Nanobody variants against a molybdopterin synthase subunit

The target is the sulfur carrier subunit of molybdopterin synthase from Pezizomycotina, a group of fungi.

Target sequence: MSTFQIHYFASASTYTGRNTESLPAPLPLSSLFDTLEAKYPGIKEKVLSSCSISLGDEYVDLVSDGEKSGNEGLLIQGGDEVAIIPPVSSG

Starting binder, a 125-residue nanobody: EVQLVESGGGVVQPGGSLRLSCAASGFAISSQAMYWYRQAAGIERELIAAIDRDGGLWYVDSVKGRFTISRDNSENTMYLQMNSLRAEDTGLYYCARTVRRPGPRPWGPRYYRSWGQGTLVTVSS

Co-folded model of the target and the binder:
């Protein structure tokens, strides 16, 4: 079974209790947040709503507001690395 | 020129089966991840199944155990076997691939879907 590695930074690491873990691949990027929510209840609202996501060395556009992009689905494949990067809070 | 042509849709009763085909030209279907989407009336297209370059499979929960994605590299064709069909499976079915375009610095790449025209599946009693 293929896996990908996901890395949690800042409040994402705090919420999950992990710095990193392997998850089953492939997984559509558009399904990543629901997959994490099933594993860590509340994470979508508490953490993921403000995060940036990287796949490999590149930030990925998860489909912005508006209707232009529709359902964007990169497939996270075996051996890929994903990072969950919350904004820095200073207050 | 890249083309994706879906076929195999039709009218079936609940509990029935259909096999959809996606004939690809202009690229090797084995060279990239491939996708099936469906679109019910008035709803955005929904990703339902994917197969990666190495044959790894993904399905949305609503179709797991009922639908099977596969591909035949020698015919450059992807398939979706749909069993135990339900009324909520009614819709237009598309195969798709992702086109990655480089972005200018500092912007990352842009990702677009390329689709066929779709094939209609109607599940009605």
């Amino acid at each position: 079974m293929s896996t990908f590695q996901i890395h949690y930074f800042a409040s994402a690491s705090t919420y999950t209790g992990r710095n990193t873990e392997s998850l089953p691949a492939p997984l559509p990027l558009s399904s990543l947040f629901d997959t994490l929510e099933a594993k860590y209840p509340g994470i979508k609202e508490k953490v993921l709503s403000s995060c940036s996501i990287s796949l490999g060395d590149e930030y990925v556009d998860l489909v912005s507001d508006g209707e232009k992009s529709g359902n964007e689905g990169l497939l996270i494949q075996g051996g890929d690395e994903v990072a969950i990067i919350p904004p820095v809070s200073s207050g | 020129e890249v083309q994706l042509v879906e076929s195999g849709g039709g009218v079936v009763q609940p509990g029935g089966s259909l096999r959809l085909s996606c004939a690809a030209s202009g690229f090797a279907i084995s060279s990239q991840a491939m996708y099936w989407y469906r679109q019910a009336a008035g709803i955005e297209r929904e990703l339902i199944a994917a197969i990666d370059r190495d044959g790894g499979l993904w399905y949305v929960d609503s179709v797991k155990g009922r639908f099977t994605i596969s591909r035949d590299n020698s015919e450059n064709t992807m398939y979706l076997q749909m069993n135990s069909l339900r009324a909520e499976d009614t819709g237009l079915y598309y195969c798709a691939r992702t086109v990655r375009r480089p972005g200018p610095r500092p912007w990352g790449p842009r990702y677009y879907r390329s689709w066929g025209q779709g094939t209609l599946v109607t599940v009605s009693s």

The site is mostly loops, chiefly the target's Pro26 to Pro28, an acidic stretch from Glu58 to Asp61, and a run from Gly70 to Asp80. The nanobody meets it with its three binding loops (CDR1, CDR2 and CDR3) and some framework. Numbering is sequential along each chain and follows no antibody scheme.

All structures and binding changes here are computed, with none measured at the bench. Every mutation is in the binder, and each mutant is built on and compared with the current lead, the best design up to that point.

1. Problem: The binder's Tyr35 hydrogen-bonds to the backbone of target Gly73 and Leu75. Its Asp52 rests on target Gln77, its Pro109 on target Glu58, and its Tyr112 has no regular partner. Would Tyr35→Lys, Asp52→Lys, Pro109→Gln and Tyr112→Phe tighten or loosen the grip? Solution: Loosen it, the prediction says. The mutant cannot be placed reliably on the target, and no single mutation can be blamed.

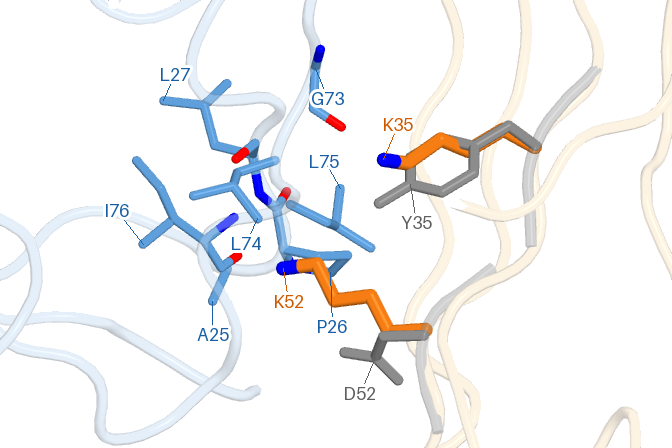
Asp52→Lys and Tyr35→Lys laid onto the earlier pose near target Pro26, Gly73 and Leu75, with old side chains gray, new ones orange and target residues blue. The close-ups each come from a single predicted structure, whose polar contacts are dashed; the description keeps to bonds found in a majority of the models.

2. Problem: Besides its hydrogen bonds, Tyr35 in CDR1 lays its ring against target Leu75. Is binding diminished in the Tyr35→Asn mutant? Solution: Yes, predicted binding is diminished. No dependable complex emerges, but a small polar side chain probably covers the greasy leucine poorly.

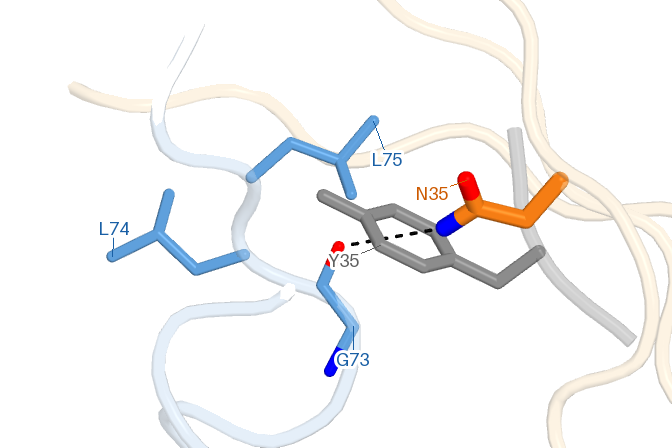
Tyr35→Asn beside target Gly73, Leu74 and Leu75.

3. Problem: Trp58 in CDR2 lies against target Pro28. Does Trp58→Asn sacrifice binding strength? Solution: Yes, computed strength is sacrificed. The new contacts are uncertain. Aromatic rings stack well on proline, and asparagine likely offers too little surface to substitute.

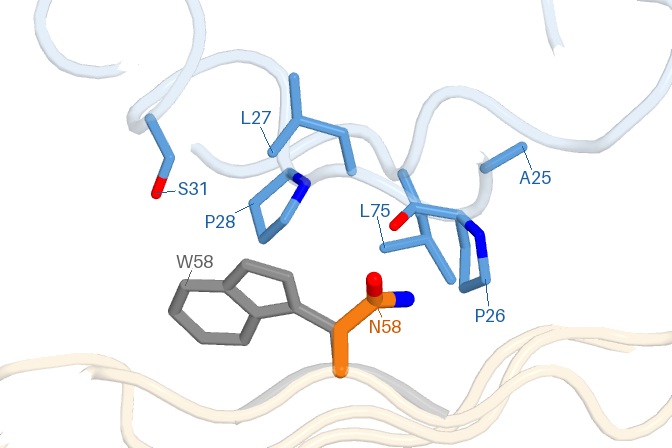
Trp58→Asn laid onto the earlier pose, near target Pro26, Pro28 and Ser31.

4. Problem: Arg113 in CDR3 touches target Gly73 and hydrogen-bonds to its backbone. Is Arg113→Leu a neutral change for binding? Solution: No, it is predicted to be detrimental. Leucine's side chain cannot form that bond, but without a trustworthy structure the cause stays open.

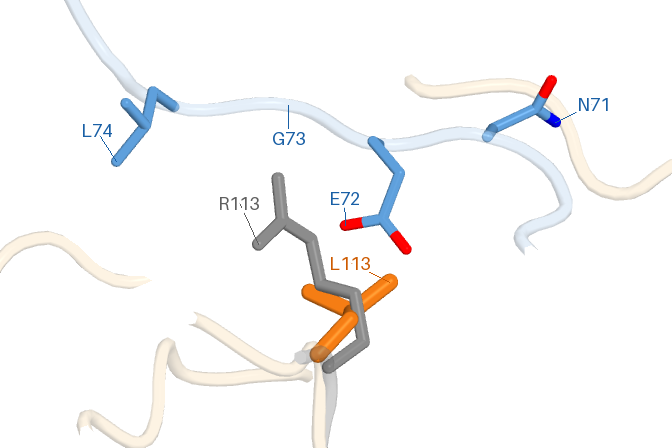
Arg113→Leu laid onto the earlier pose, beside target Asn71 to Leu74.

5. Problem: The binder's Ile51 grazes target Leu75, while its Asp52 and Arg113 meet target Gln77 and Gly73, respectively. Would Ile51→Leu, Asp52→Glu and Arg113→Lys tighten or loosen the grip? Solution: They loosen the modelled grip, leaving no clear binding arrangement. Each mutation preserves charge, which suggests that shape or reach matters at one or more of these positions.

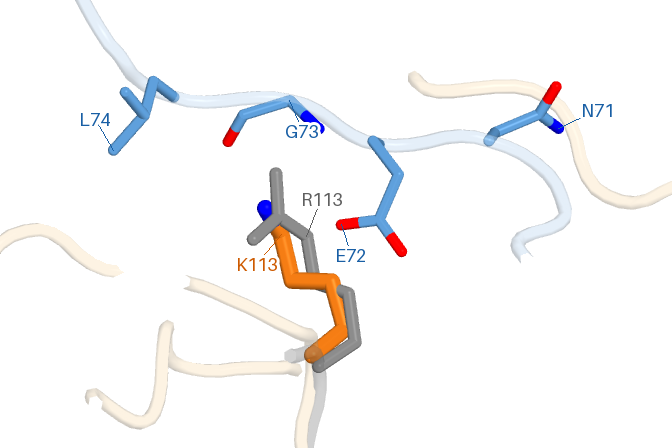
Arg113→Lys laid onto the earlier pose, near target Glu72 and Gly73.

6. Problem: Trp58→Tyr puts a smaller aromatic ring where tryptophan covers target Pro28. Is binding diminished? Solution: Yes, it is expected to weaken. The mutant's placement is unresolved, but with asparagine also falling short, tryptophan's broad double ring seems to matter.

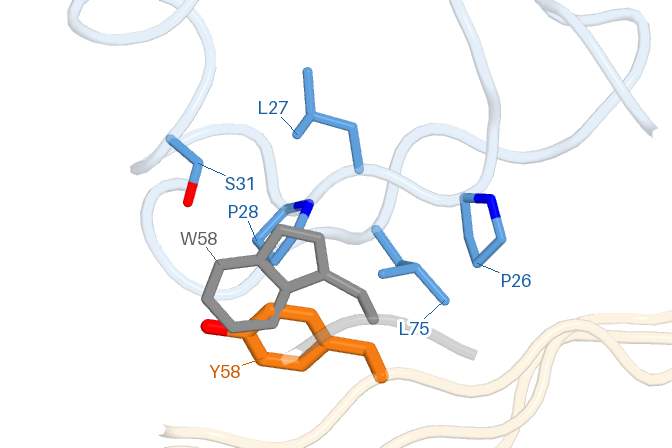
Trp58→Tyr with target Pro28, Ser31 and Leu75.

7. Problem: Arg113→Pro removes the side chain that contacts target Gly73. Does it sacrifice binding strength? Solution: No, predicted strength improves, and this mutant replaces the starting design as the current lead. Pro113 settles against target Glu72. The binder's Thr98 gains a hydrogen bond to the backbone of target Gly73, and its Tyr111 pairs backbone to backbone with target Glu72 and Gly73. Since leucine does worse here, removing the charge is not enough; proline's constrained ring probably shapes CDR3 to fit.

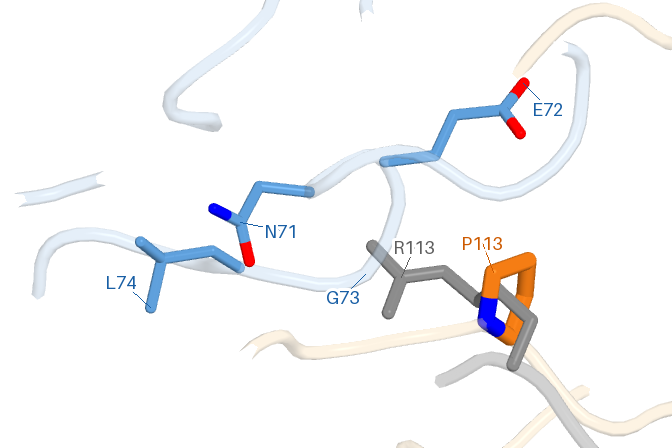
Arg113→Pro beside target Asn71, Glu72 and Gly73.

8. Problem: In CDR3, Pro104 skims target Asp61, Pro109 touches target Glu58, Arg110 forms a salt bridge with target Asp61, and Tyr112 now rests on target Gly70. Is the combination of Pro104→Asp, Pro109→Val, Arg110→Glu and Tyr112→Leu neutral for binding? Solution: No, it is computed to be beneficial, and all four enter the current lead. Val109 keeps the contact with target Glu58 and pairs its backbone with that of target Tyr59 and Asp61. The backbone of Asp104 also bonds to target Asp61, and the binder's Arg105 takes over the salt bridge. Glu110 makes only glancing contact, Leu112 meets target Lys68, and the binder's Trp107, Gly108 and Tyr111 give up some contacts. Replacing proline frees a backbone NH for hydrogen bonding, a plausible source of the gain, though no mutation is tested alone.

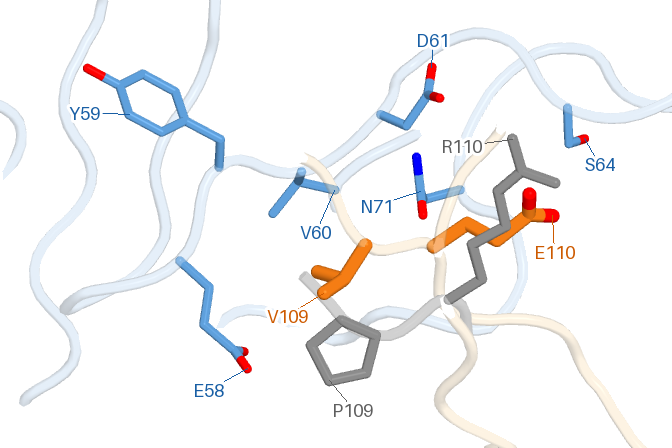
Pro109→Val and Arg110→Glu with target Glu58, Tyr59 and Asp61.

9. Problem: The binder's Asp54 has no lasting contact, its Glu110 brushes target Asp61, Ser64 and Asn71, and its Leu112 touches target Lys68. Would Asp54→Asn, with the reversions Glu110→Arg and Leu112→Tyr, tighten or loosen the grip? Solution: Tighten it, by prediction, so all three carry forward. The binder's Asn54 and Asp52 hydrogen-bond to the backbone of target Gly78, and its Arg53 forms a salt bridge with target Asp80. Arg110 lies on target Val63, while Tyr112 just reaches target Glu72. Shedding negative charge may suit this acidic site, but the credit belongs to the set.

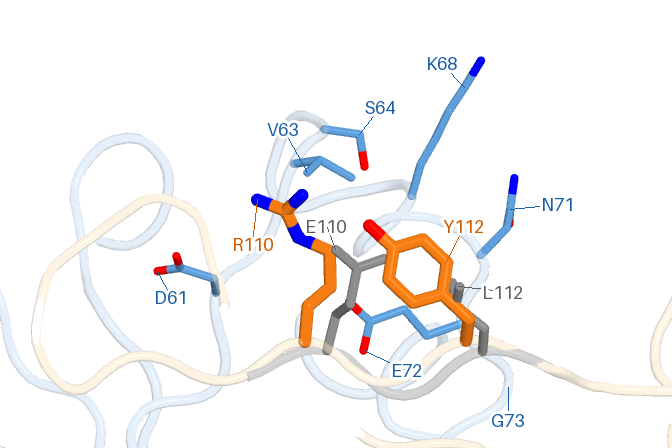
Glu110→Arg and Leu112→Tyr with target Asp61, Val63, Lys68 and Glu72.

10. Problem: In the current lead, Arg105 of CDR3 hydrogen-bonds to target Ser52. Is binding diminished in the Arg105→Phe mutant? Solution: No, predicted binding is about the same, and the current lead keeps arginine. Phe105 leans on target Asp61, and the binder's Arg110 adds contacts with target Asp61 and Ser64, perhaps offsetting the lost bond.

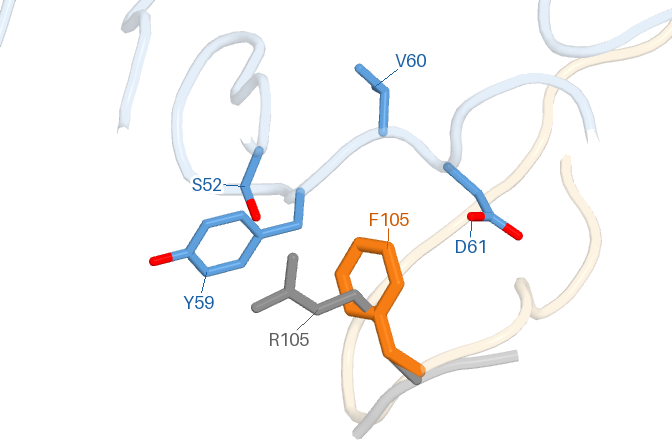
Arg105→Phe near target Ser52 and Asp61.

11. Problem: The binder's Leu57 grazes target Pro26, its Trp58 covers target Pro28, and its Pro113 sits on target Glu72. Do Leu57→Thr, Trp58→Tyr and Pro113→Ile sacrifice binding strength? Solution: Yes, modelled strength falls. Thr57 stays peripheral, Tyr58 keeps target Pro28 and hydrogen-bonds to target Ser31, and Ile113 touches target Glu72 and Gly73. The binder's Tyr35 loses its packing against target Gly73, but the contacts otherwise explain little. Trp58→Tyr is a suspect, given its result alone.

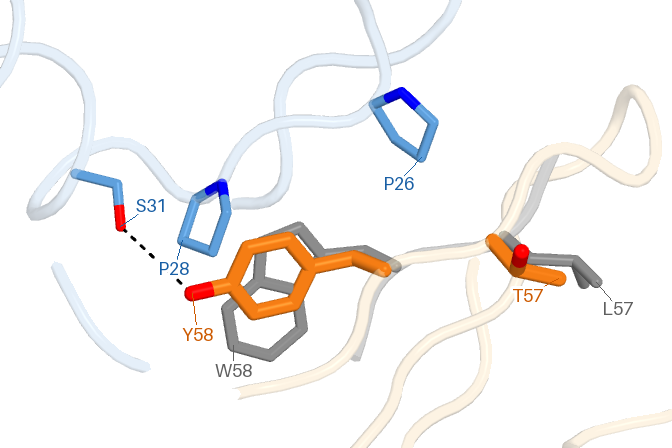
Trp58→Tyr and Leu57→Thr with target Pro26, Pro28 and Ser31.

12. Problem: The binder's Tyr35 engages target Gly73 to Leu75, its Arg53 holds target Gln77 and Asp80, its Asn54 bonds to target Gly78, and its Arg100 forms a salt bridge with target Glu58. Are Tyr35→Phe, Arg53→Asn, Asn54→Pro and Arg100→Gly together neutral? Solution: No, they are predicted to be severely detrimental. No credible complex results. Removing arginines that pair with target acids is a likely cost, though the four effects cannot be separated.

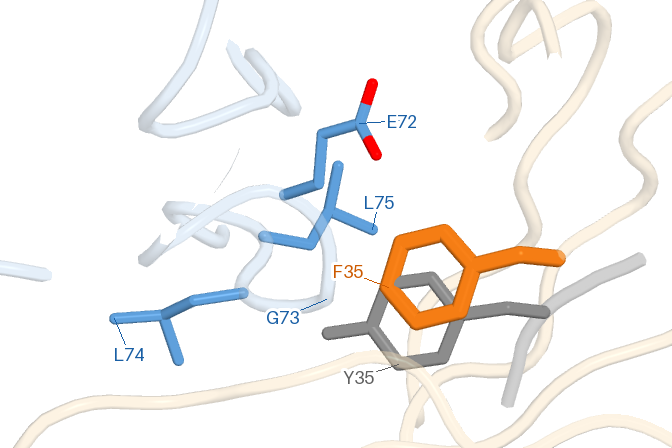
Tyr35→Phe beside target Glu72 to Leu75.

13. Problem: Asp52 in CDR2 fits against target Pro26 and Gln77 and hydrogen-bonds to the backbone of target Gly78. Would Asp52→Ile tighten or loosen the grip? Solution: It loosens the computed grip sharply. The bound geometry is uncertain, but a branched, nonpolar side chain probably crowds this spot and leaves the target backbone without its partner.

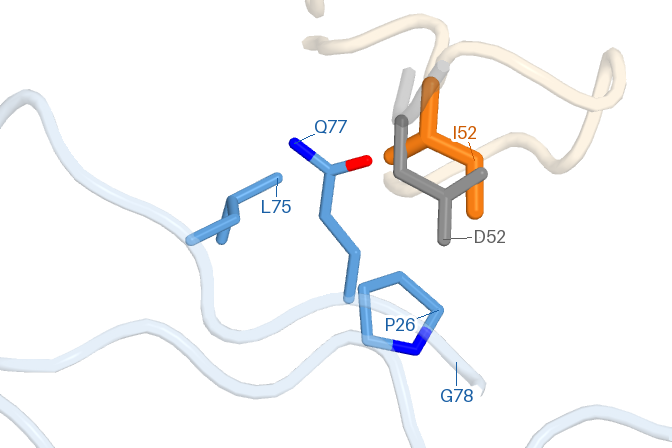
Asp52→Ile with target Pro26, Gln77 and Gly78.

14. Problem: The binder's Tyr35 lies across target Gly73, Leu74 and Leu75, hydrogen-bonding to the backbone there. Is binding diminished in the Tyr35→Trp mutant? Solution: No, it is predicted to be roughly unchanged, and the current lead stands. Trp35 loses the hydrogen bonds but covers the same residues and reaches target Pro28, while a few contacts shift elsewhere. Nonpolar packing may matter more here than the hydroxyl does.

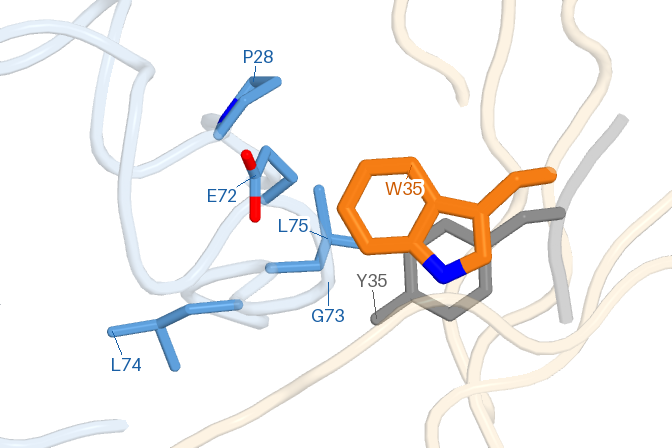
Tyr35→Trp with target Pro28, Gly73, Leu74 and Leu75.

15. Problem: Trp107 in CDR3 only brushes target Tyr59. Does Trp107→Arg sacrifice binding strength? Solution: No, expected strength is about preserved, though the mutation is not carried forward. Arg107 finds no consistent partner, suggesting that this position now contributes little to the interface.

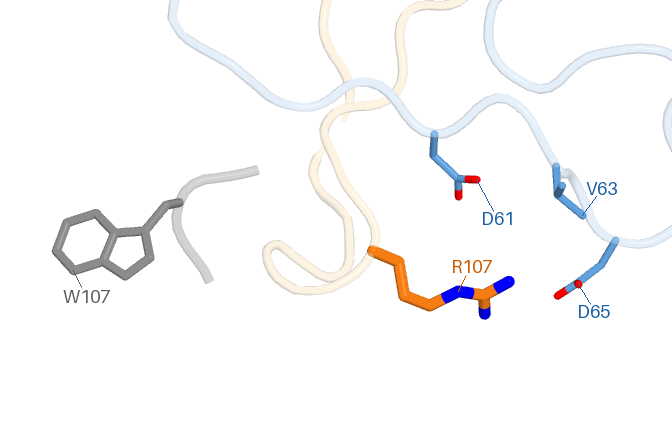
Trp107→Arg near target Asp61, Val63 and Asp65, with the old binder laid onto the new pose.

16. Problem: Tyr35→Leu removes both the ring and the hydroxyl that meet target Gly73 to Leu75. Is it neutral for binding? Solution: No, it is predicted to be beneficial, and it joins the current lead. Leu35 nestles against target Gly73 and Leu75. The binder's Tyr111 regains its backbone bond with target Gly73, and its Arg110 touches target Asp61. A compact hydrophobic residue may supply the packing that asparagine cannot, while leaving CDR3 more room than tyrosine or tryptophan does.

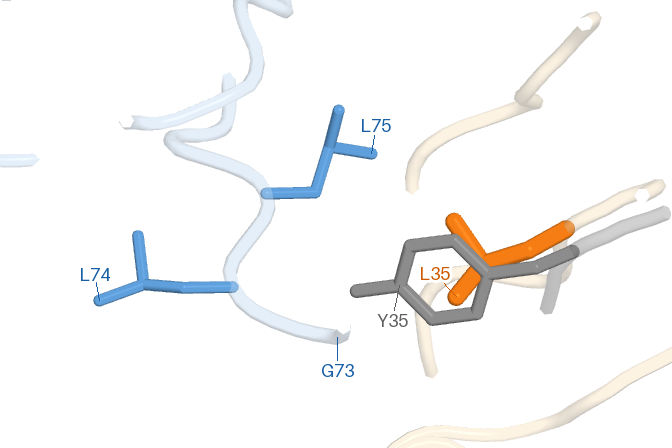
Tyr35→Leu beside target Gly73, Leu74 and Leu75.

17. Problem: The binder's Arg53 hydrogen-bonds to target Gln77 and forms a salt bridge with target Asp80. Its Val109 runs along target Glu58, Tyr59 and Asp61, and its Tyr112 skims target Gly73. Would Arg53→Gln, Val109→Ile and Tyr112→Lys tighten or loosen the grip? Solution: Loosen it, according to the prediction. The nanobody shifts: Ile109 moves to target Leu74, Gln53 and Lys112 have no stable partners, and other contacts with target Glu72, Leu75 and Gly78 disappear. Lost anchoring in CDR2 and CDR3 is a likely cause, but it cannot be pinned on one mutation.

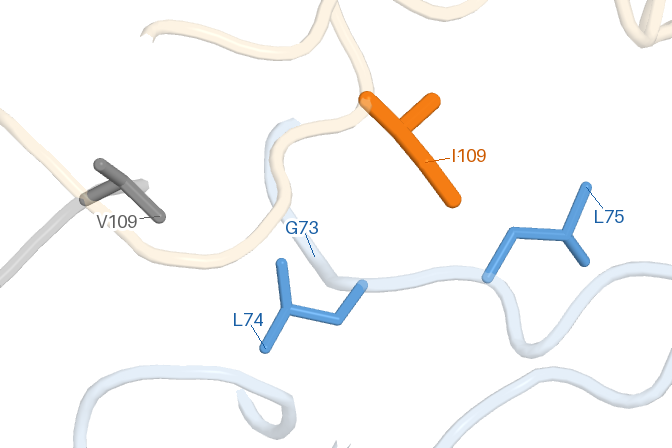
Val109→Ile near target Gly73, Leu74 and Leu75, with the old binder laid onto the new pose.

The best design overall is mutant 16, which differs from the start by Tyr35→Leu, Asp54→Asn, Pro104→Asp, Pro109→Val and Arg113→Pro. Its predicted binding is far better than the starting design's, with moderate confidence in the modelled interface.

Final sequence: EVQLVESGGGVVQPGGSLRLSCAASGFAISSQAMLWYRQAAGIERELIAAIDRNGGLWYVDSVKGRFTISRDNSENTMYLQMNSLRAEDTGLYYCARTVRRPGDRPWGVRYYPSWGQGTLVTVSS

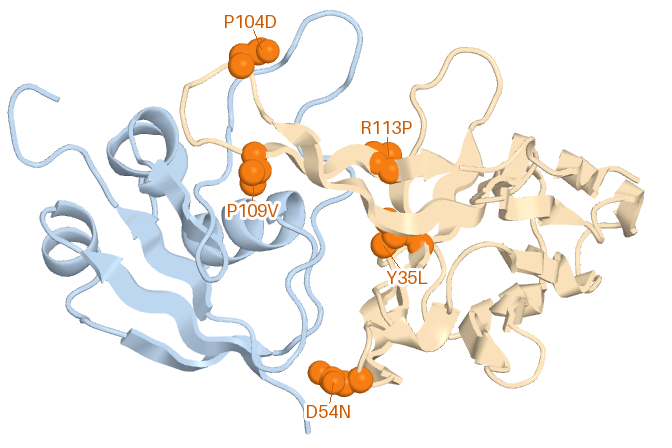
The whole final complex, with the target pale blue, the binder pale orange and side chains that differ from the start as orange spheres.

So what does this target want? Around target Pro28 and Leu75, the predictions favor a nonpolar face, formed by the binder's Ala33, Leu35, Leu47, Ala50 and Trp58. Leucine does best at binder position 35, where tyrosine and tryptophan are workable, and position 58 prefers tryptophan.

Around target Gln77, Gly78 and Asp80, they favor a polar CDR2, with a short aspartate at 52, arginine at 53 and asparagine at 54. They also favor a CDR3 that pairs with the target's backbone through Val109 and Tyr111, has proline at 113, and offers Arg100 to target Glu58. The support for binder positions 35, 52, 58 and 113 comes from single mutations; the rest relies on grouped mutations or contacts alone. Binder positions 105 and 107 each tolerate a very different side chain.

The predictions argue against a small polar residue at binder position 35, a branched hydrophobic one at 52, a smaller one at 58, and leucine at 113. More tentatively, they argue against giving up the arginines at 53 and 100.